Scientist: The target is a response regulator receiver domain-containing protein from Variovorax: MSLVTILVEDNQAIRENLLAAMDELTDLDVVATAETAAQAACALDAYSQSWDLAVVDLFLKQGSGLTVLKACQERPPDRHVLVLTNYPTPDIRRRCMDLGADAVFDKSTELEAFFDRCNDYARETSRRRQTQPARAPVMTPRAF

The starting minibinder is: SRAEHQEFMDFYVAAFNDLQPEMREKLTEEEYEAFSARAEGLVARYNAGDVSALDDFNDLLRDLIAAMNR

Here is the predicted structure of the unmutated complex.
């Protein structure tokens, strides 16, 4: 069972590389991408009954990844938010966690740990769905 | 809200300060001084009540990360 995933990343080359790597290495189903905070809000709303994971870059070209984190702060425990960003110092990591992120990863040096976490979530979700009804699948993905 | 605006401003200032060692390693002295002056100006604008300084600080950090990744 794939995790319904929203990816917020504004750099096209990075976004394309991440999508290819996620497809190869994880059980994620990336149903929407967003380049701006407004697009991320639209995607989260469009998939409000079904999204399992949001992957958020902090410094977007229009709007702030902080706004996206705040919007996801109050959520069920089976919905996850991961920050994937450049230069996450220890203090930046702590502040992201205070804003509601489940974990923070460096795009340059921590991709393996990021994929491992995504796959841990996928296994957790599979065990949950064996004991509880799954949420309805997304009927139609939206393009941005 | 004023509380949310202050939370974001505190985050941006902390992020800028945390990046000082990387800035000194990867930027020219002219670039370092320019980013530092830009950050100081944004703090001053914000303290004077200009909340648009928040979006501009986000842009500064985005530009800074791009400059350090050259």
């Amino acid at each position: 069972m794939s995790l319904v995933t929203i990816l917020v990343e504004d750099n096209q080359a990075i976004r394309e590389n991440l999508l290819a790597a996620m497809d190869e290495l994880t059980d994620l189903d990336v149903v929407a991408t967003a380049e701006t905070a407004a697009q991320a809000a639209c995607a989260l709303d469009a998939y409000s009954q079904s999204w399992d994971l949001a992957v958020v870059d902090l410094f977007l070209k229009q709007g702030s990844g902080l706004t996206v984190l705040k919007a996801c702060q109050e959520r069920p425990p089976d919905r996850h938010v991961l920050v994937l960003t450049n230069y996450p110092t220890p203090d930046i990591r702590r502040r992201c966690m205070d804003l509601g992120a489940d974990a923070v990863f460096d795009k340059s040096t921590e991709l393996e740990a990021f994929f491992d976490r995504c796959n841990d979530y996928a296994r957790e979700t599979s065990r949950r769905r064996q004991t509880q009804p799954a949420r309805a699948p997304v009927m139609t993905p939206r393009a941005f | 809200s004023r509380a949310e605006h202050q939370e974001f401003m505190d985050f941006y200032v902390a992020a800028f300060n945390d990046l000082q060692p990387e800035m000194r390693e990867k930027l020219t002295e002219e670039e370092y001084e320019a980013f530092s002056a830009r950050a100081e100006g944004l703090v001053a604008r914000y303290n004077a009540g200009d909340v648009s300084a928040l979006d501009d600080f986000n842009d500064l950090l985005r530009d800074l990360i791009a400059a350090m990744n050259r």

All structures and binding effects discussed here are computed predictions rather than laboratory measurements.

The binder's Leu61, in helix 3, rests against the target's Phe59. Compared with the start, does leucine 61 to lysine improve binding?

Colleague: No, predicted binding declines sharply, and no reliable bound arrangement emerges. Leucine suits an aromatic neighbour, whereas lysine probably brings a charge where it is costly to bury.

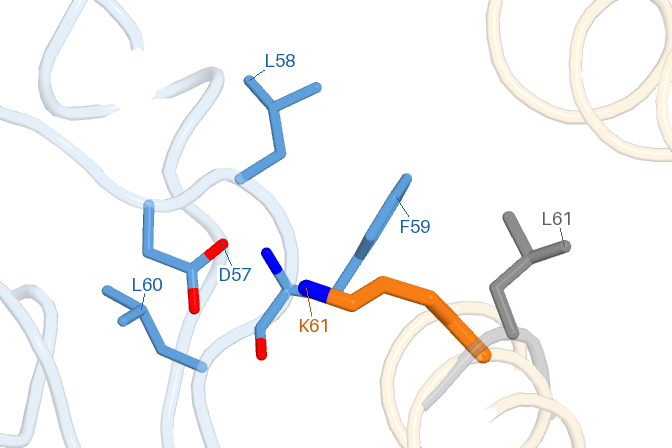
Leucine 61 to lysine, overlaid on the earlier pose, with the old side chain gray, the new one orange, and target Asp57, Leu58, Phe59 and Leu60 blue. Throughout, dashed lines are the polar contacts of just the one model drawn; some don't hold up in repeat predictions, and the text doesn't count them.

Scientist: Further along that helix, Ile65 touches the target's Phe59, Asn86 and Tyr87. Would isoleucine 65 to leucine help or hurt?

Colleague: Hurt, according to the prediction. Leucine keeps both aromatic contacts but loses Asn86. The side chains are the same size, so isoleucine's branching near the backbone probably fits better.

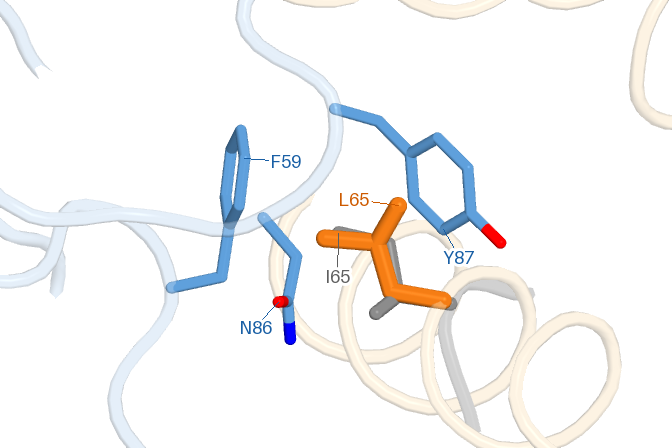
Isoleucine 65 to leucine, beside target Phe59, Asn86 and Tyr87.

Scientist: The binder's Phe8, in helix 1, meets target Leu66, Thr67 and Lys70, while its Asn69 hydrogen-bonds to target Tyr87. Can I order phenylalanine 8 to leucine with asparagine 69 to glutamine without losing binding?

Colleague: No, binding is expected to drop. Leu8 only grazes target Ser64 and Leu66. Gln69 stays against Tyr87, but its hydrogen bond moves to target Asn86. Helix 1 loses other contacts too, and either substitution could be responsible.

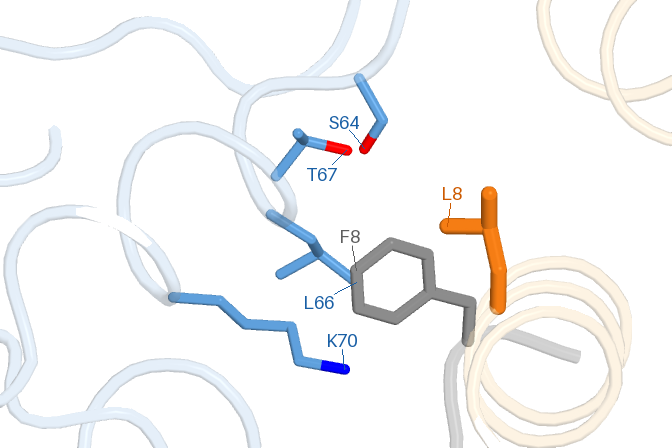
Phenylalanine 8 to leucine, with target Ser64, Leu66, Thr67 and Lys70.

Scientist: Also in helix 1, Asp18 hydrogen-bonds to target Thr89, close to the like charge of target Asp91. Does a mutant with aspartate 18 to histidine and phenylalanine 8 to tyrosine hold on as well as before?

Colleague: No, it is predicted to hold on far less well. It has no dependable modelled placement, so contacts cannot tell us whether the added hydroxyl or the histidine ring matters more.

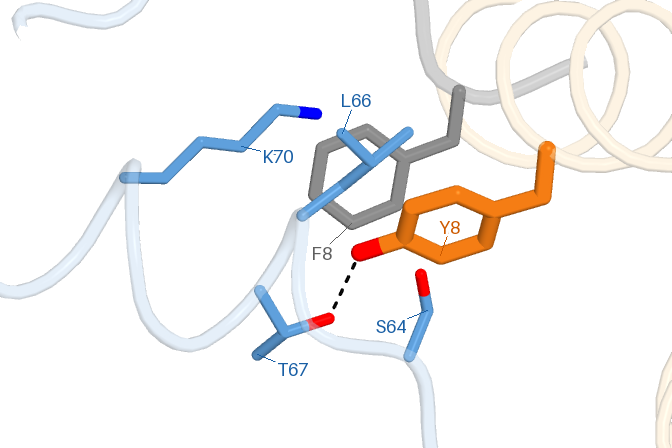
Phenylalanine 8 to tyrosine, near target Ser64, Leu66, Thr67 and Lys70.

Scientist: The binder's Phe11 sits among target Leu58, Leu66, Ile92, Arg95, Cys96 and Leu99. Will phenylalanine 11 to tryptophan, with phenylalanine 8 to leucine, let it engage more strongly?

Colleague: No, less strongly in the prediction. Trp11 reaches target Phe59 but gives up Cys96 and Leu99, and Leu8 merely brushes target Ser64. The binder's Tyr12 also loses its contact with Phe59 and its hydrogen bond to Ser64. The larger ring may displace its neighbour, though the substitutions' effects cannot be separated.

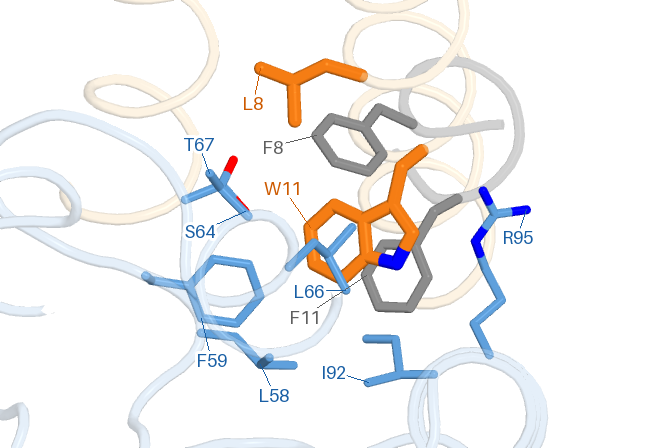
Phenylalanine 11 to tryptophan and phenylalanine 8 to leucine, among target residues including Phe59, Ser64, Leu66 and Ile92.

Scientist: The binder's Glu22 lies against target Tyr87, a turn beyond Asp18 and its bond to target Thr89. Is aspartate 18 to lysine with glutamate 22 to valine harmful or helpful?

Colleague: Very harmful to predicted binding, leaving no trustworthy pose to interpret. Lysine might seem a good partner for target Asp91, but its length, or valine's short reach and weaker preference for helices, could outweigh that.

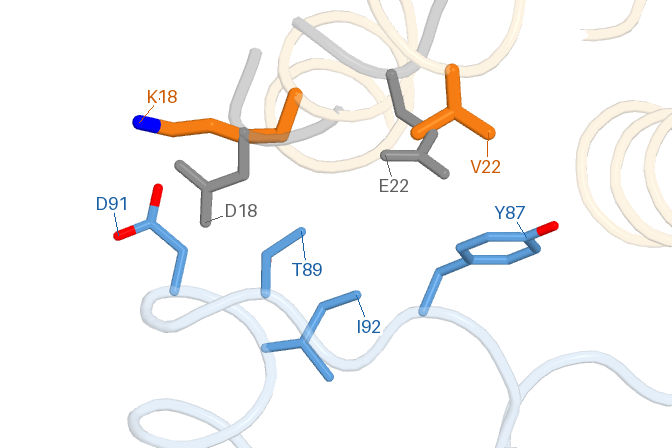
Aspartate 18 to lysine and glutamate 22 to valine, with target Tyr87, Thr89, Asp91 and Ile92.

Scientist: The binder's Ala14, in helix 1, touches only target Arg95. Compared with the running best, still the starting design, does alanine 14 to methionine improve binding?

Colleague: Yes, predicted binding improves, and this mutant becomes the running best. Met14 keeps Arg95 and reaches target Asp91 and Ile92. Its long, flexible side chain probably covers surface that alanine leaves open, outweighing some contacts lost elsewhere.

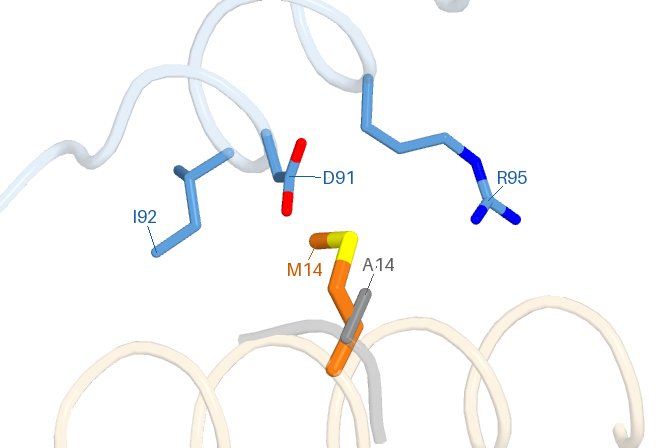
Alanine 14 to methionine, beside target Asp91, Ile92 and Arg95.

Scientist: With Met14 in place, the binder's Asp18 touches target Asp91 as well as bonding to Thr89. Would aspartate 18 to glutamate help or hurt?

Colleague: It is predicted to hurt. Glu18 keeps those contacts and adds a hydrogen bond to Asp91's backbone, but the negative charges remain close. Confining a longer side chain without relieving that repulsion may cost more than the bond returns.

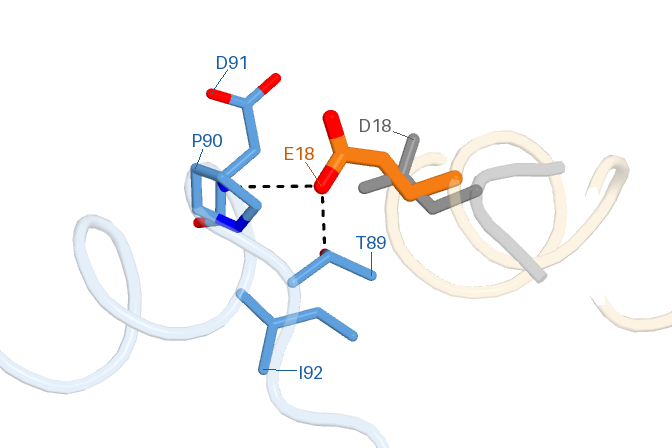
Aspartate 18 to glutamate, with target Thr89, Pro90, Asp91 and Ile92.

Scientist: The binder's Glu7 forms a salt bridge with target Lys70. Can I order glutamate 7 to arginine, together with isoleucine 65 to leucine beside target Asn86, without worrying about binding?

Colleague: No, expected binding drops steeply. Arg7 puts a positive charge near Lys70, which now pairs with the binder's Glu4. Leu65 again misses Asn86, and binder Asn69 loses its hydrogen bond to target Tyr87. Repulsion plausibly compounds leucine's poorer fit.

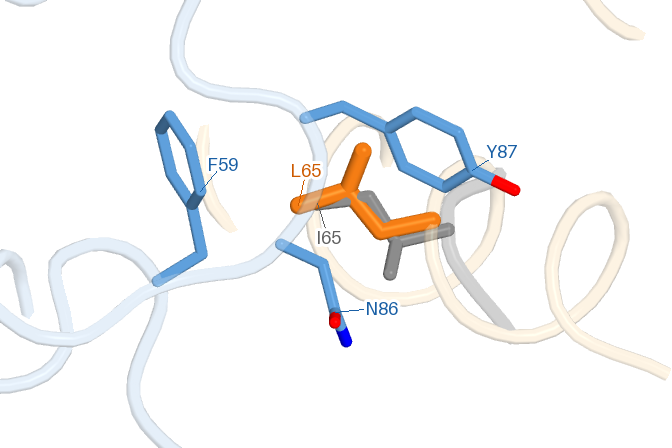
Isoleucine 65 to leucine in this double mutant, with target Phe59, Asn86 and Tyr87.

Scientist: The binder's Phe8 now contacts target Leu66 and Lys70, while its Tyr12 touches target Phe59 and bonds to Ser64. With phenylalanine 8 to tyrosine and tyrosine 12 to methionine, does it hold on as well?

Colleague: No, its computed hold is much weaker. Tyr8 shifts to target Gly63 and Ser64, and Met12 finds no lasting contact. Methionine has neither the ring nor the hydroxyl of Tyr12, which may matter, but both substitutions remain suspects.

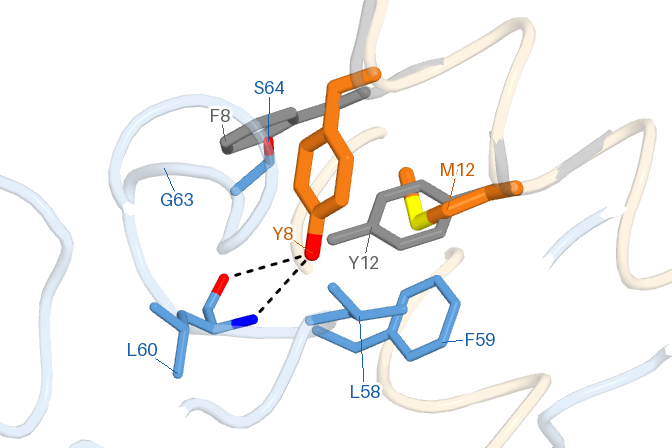
Phenylalanine 8 to tyrosine and tyrosine 12 to methionine, with the old binder overlaid on the new pose, near target Phe59, Gly63 and Ser64.

Scientist: Will phenylalanine 8 to methionine alone, at that same patch, let the binder engage more strongly?

Colleague: No, about as strongly by prediction, so the running best stays. Met8 keeps target Leu66 and trades Lys70 for Ser64. A flexible nonpolar chain seems able to stand in for the ring.

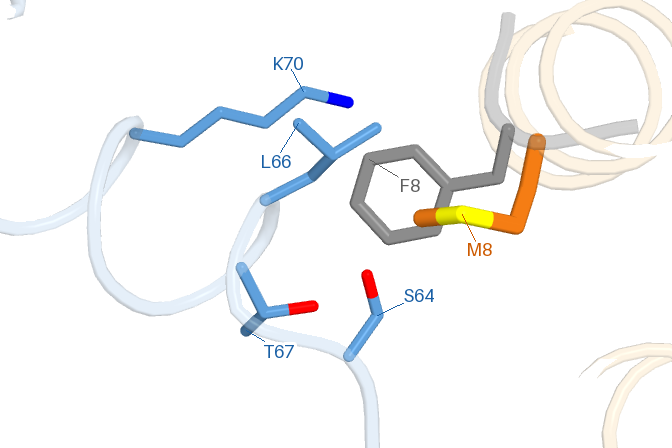
Phenylalanine 8 to methionine, beside target Ser64, Leu66, Thr67 and Lys70.

Scientist: The binder's Asn58, in helix 3, hydrogen-bonds to the backbone of target Leu60 and Gly63, and its Glu7 pairs with target Lys70. Is asparagine 58 to glycine with glutamate 7 to valine harmful or helpful?

Colleague: Severely harmful in the prediction, with no convincing complex. Neither replacement can make the old side chain's polar interactions, and glycine may loosen the helix, but their shares of the loss are unknown.

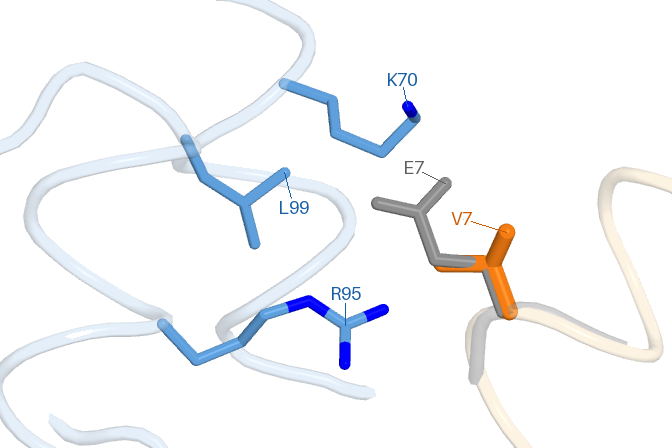
Glutamate 7 to valine, overlaid on the earlier pose, with target Lys70, Arg95 and Leu99.

Scientist: The binder's Arg62 forms a salt bridge with target Asp10 and lies along the target loop at Phe59, Leu60 and Lys61. Does arginine 62 to glutamate improve on the running best?

Colleague: No, predicted binding declines. Glu62 still lines the loop and bonds to Lys61's backbone, but it faces Asp10 with a like charge. Exchanging attraction for repulsion is the likely cost.

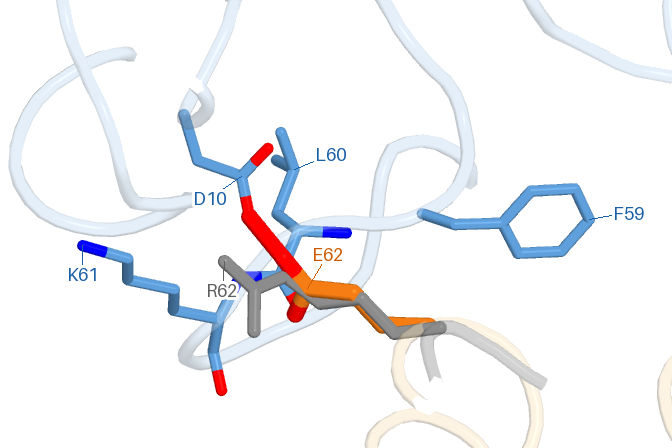
Arginine 62 to glutamate, with target Asp10, Phe59, Leu60 and Lys61.

Scientist: Take binder Phe8 again, against target Leu66 and Lys70, and binder Asp18, against target Thr89 and Asp91. Would phenylalanine 8 to leucine with aspartate 18 to serine help or hurt?

Colleague: Help, the prediction says, and both join Met14 in the running best. Ser18 keeps the Thr89 hydrogen bond and touches Asp91 without a negative charge, while Leu8 only skims target Ser64 and Leu66. Binder Leu19 gains contact with Thr89, and the backbone of binder Met68 bonds to target Tyr87. Relief of repulsion is a plausible reason, though neither substitution is tested alone.

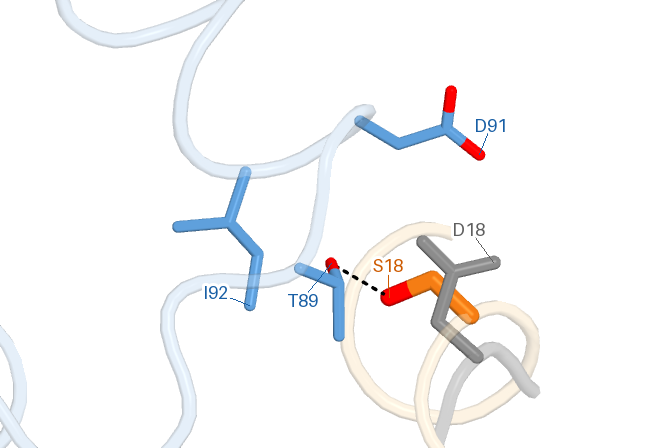
Aspartate 18 to serine, beside target Thr89, Asp91 and Ile92.

Scientist: The binder's Leu19 rests on target Tyr87 and Thr89, while its Ser36, in helix 2, has no consistent target contact. Can I order leucine 19 to methionine with serine 36 to threonine without losing binding?

Colleague: Yes, binding is expected to hold steady, though neither is carried forward. Met19 lightly touches target Phe59, Tyr87, Thr89 and Ile92, and Thr36 stays out of the interface. Broader but looser contact may roughly balance out.

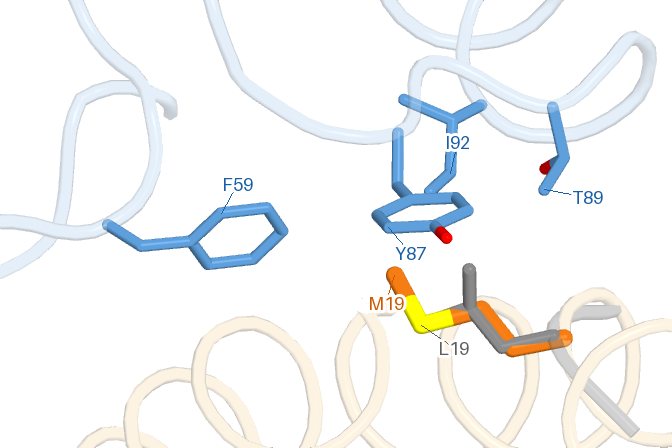
Leucine 19 to methionine, among target Phe59, Tyr87, Thr89 and Ile92.

Scientist: The binder's Leu8 grazes target Ser64 and Leu66, and its Ser18 bonds to target Thr89. With leucine 8 to lysine and serine 18 to alanine, does it still hold on as well?

Colleague: No, far less well in the prediction. Ala18 touches Thr89 but loses the hydrogen bond and the contact with target Asp91. Lys8 scarcely reaches target Leu66 and Thr67. Both the missing hydroxyl and a charge beside a nonpolar surface could contribute.

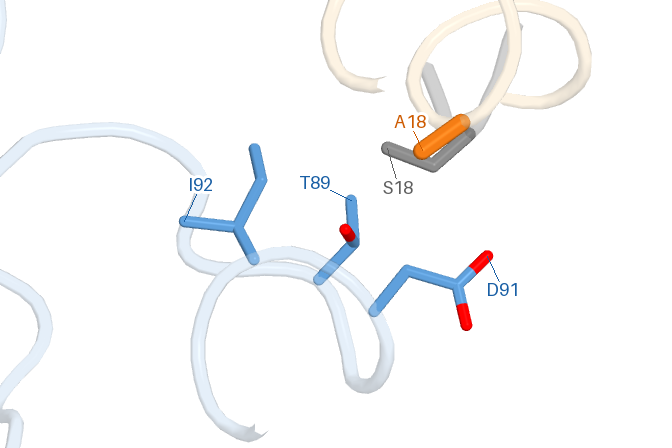
Serine 18 to alanine, with target Thr89, Asp91 and Ile92.

Scientist: Which design ranks best overall?

Colleague: The one carrying phenylalanine 8 to leucine, alanine 14 to methionine and aspartate 18 to serine. Its predicted binding is far better than the start's, and its interface is modelled with confidence. Its sequence is: SRAEHQELMDFYVMAFNSLQPEMREKLTEEEYEAFSARAEGLVARYNAGDVSALDDFNDLLRDLIAAMNR

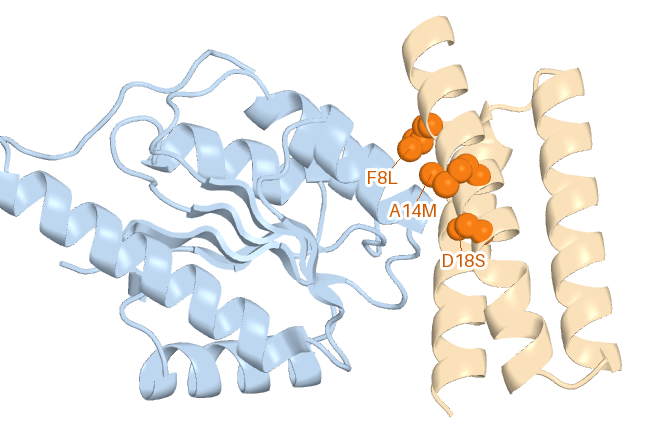
The whole final complex, with the target pale blue, the binder pale orange and the side chains that differ from the start as orange spheres.

Scientist: So what does this target want from a binder?

Colleague: The predictions favor an interface carried by helices 1 and 3. On helix 1, that means Phe11 against target Phe59, Leu66 and Arg95, and a long nonpolar side chain at 14 reaching target Ile92. Position 18 appears to suit a small, neutral hydrogen-bonding residue beside target Thr89 and Asp91. Positions 8 and 19 tolerate methionine, so 8 need not be aromatic.

On helix 3, they favor nonpolar Leu61 and Ile65 on target Phe59, with Ile65, Met68 and Asn69 gathered around target Tyr87. The best design also pairs binder Glu7 with target Lys70, binder Arg62 with target Asp10, and binder Asn58 with the target loop's backbone.

They argue against lysine at 61, leucine at 65 and glutamate at 18 or 62. Tyrosine or lysine at 8, tryptophan at 11, and replacing Glu7, Tyr12 or Asn58 also look risky, although that evidence comes only from paired substitutions. Overall, the predictions favor close nonpolar packing and keeping like charges apart, even where a repelling side chain offers a new hydrogen bond.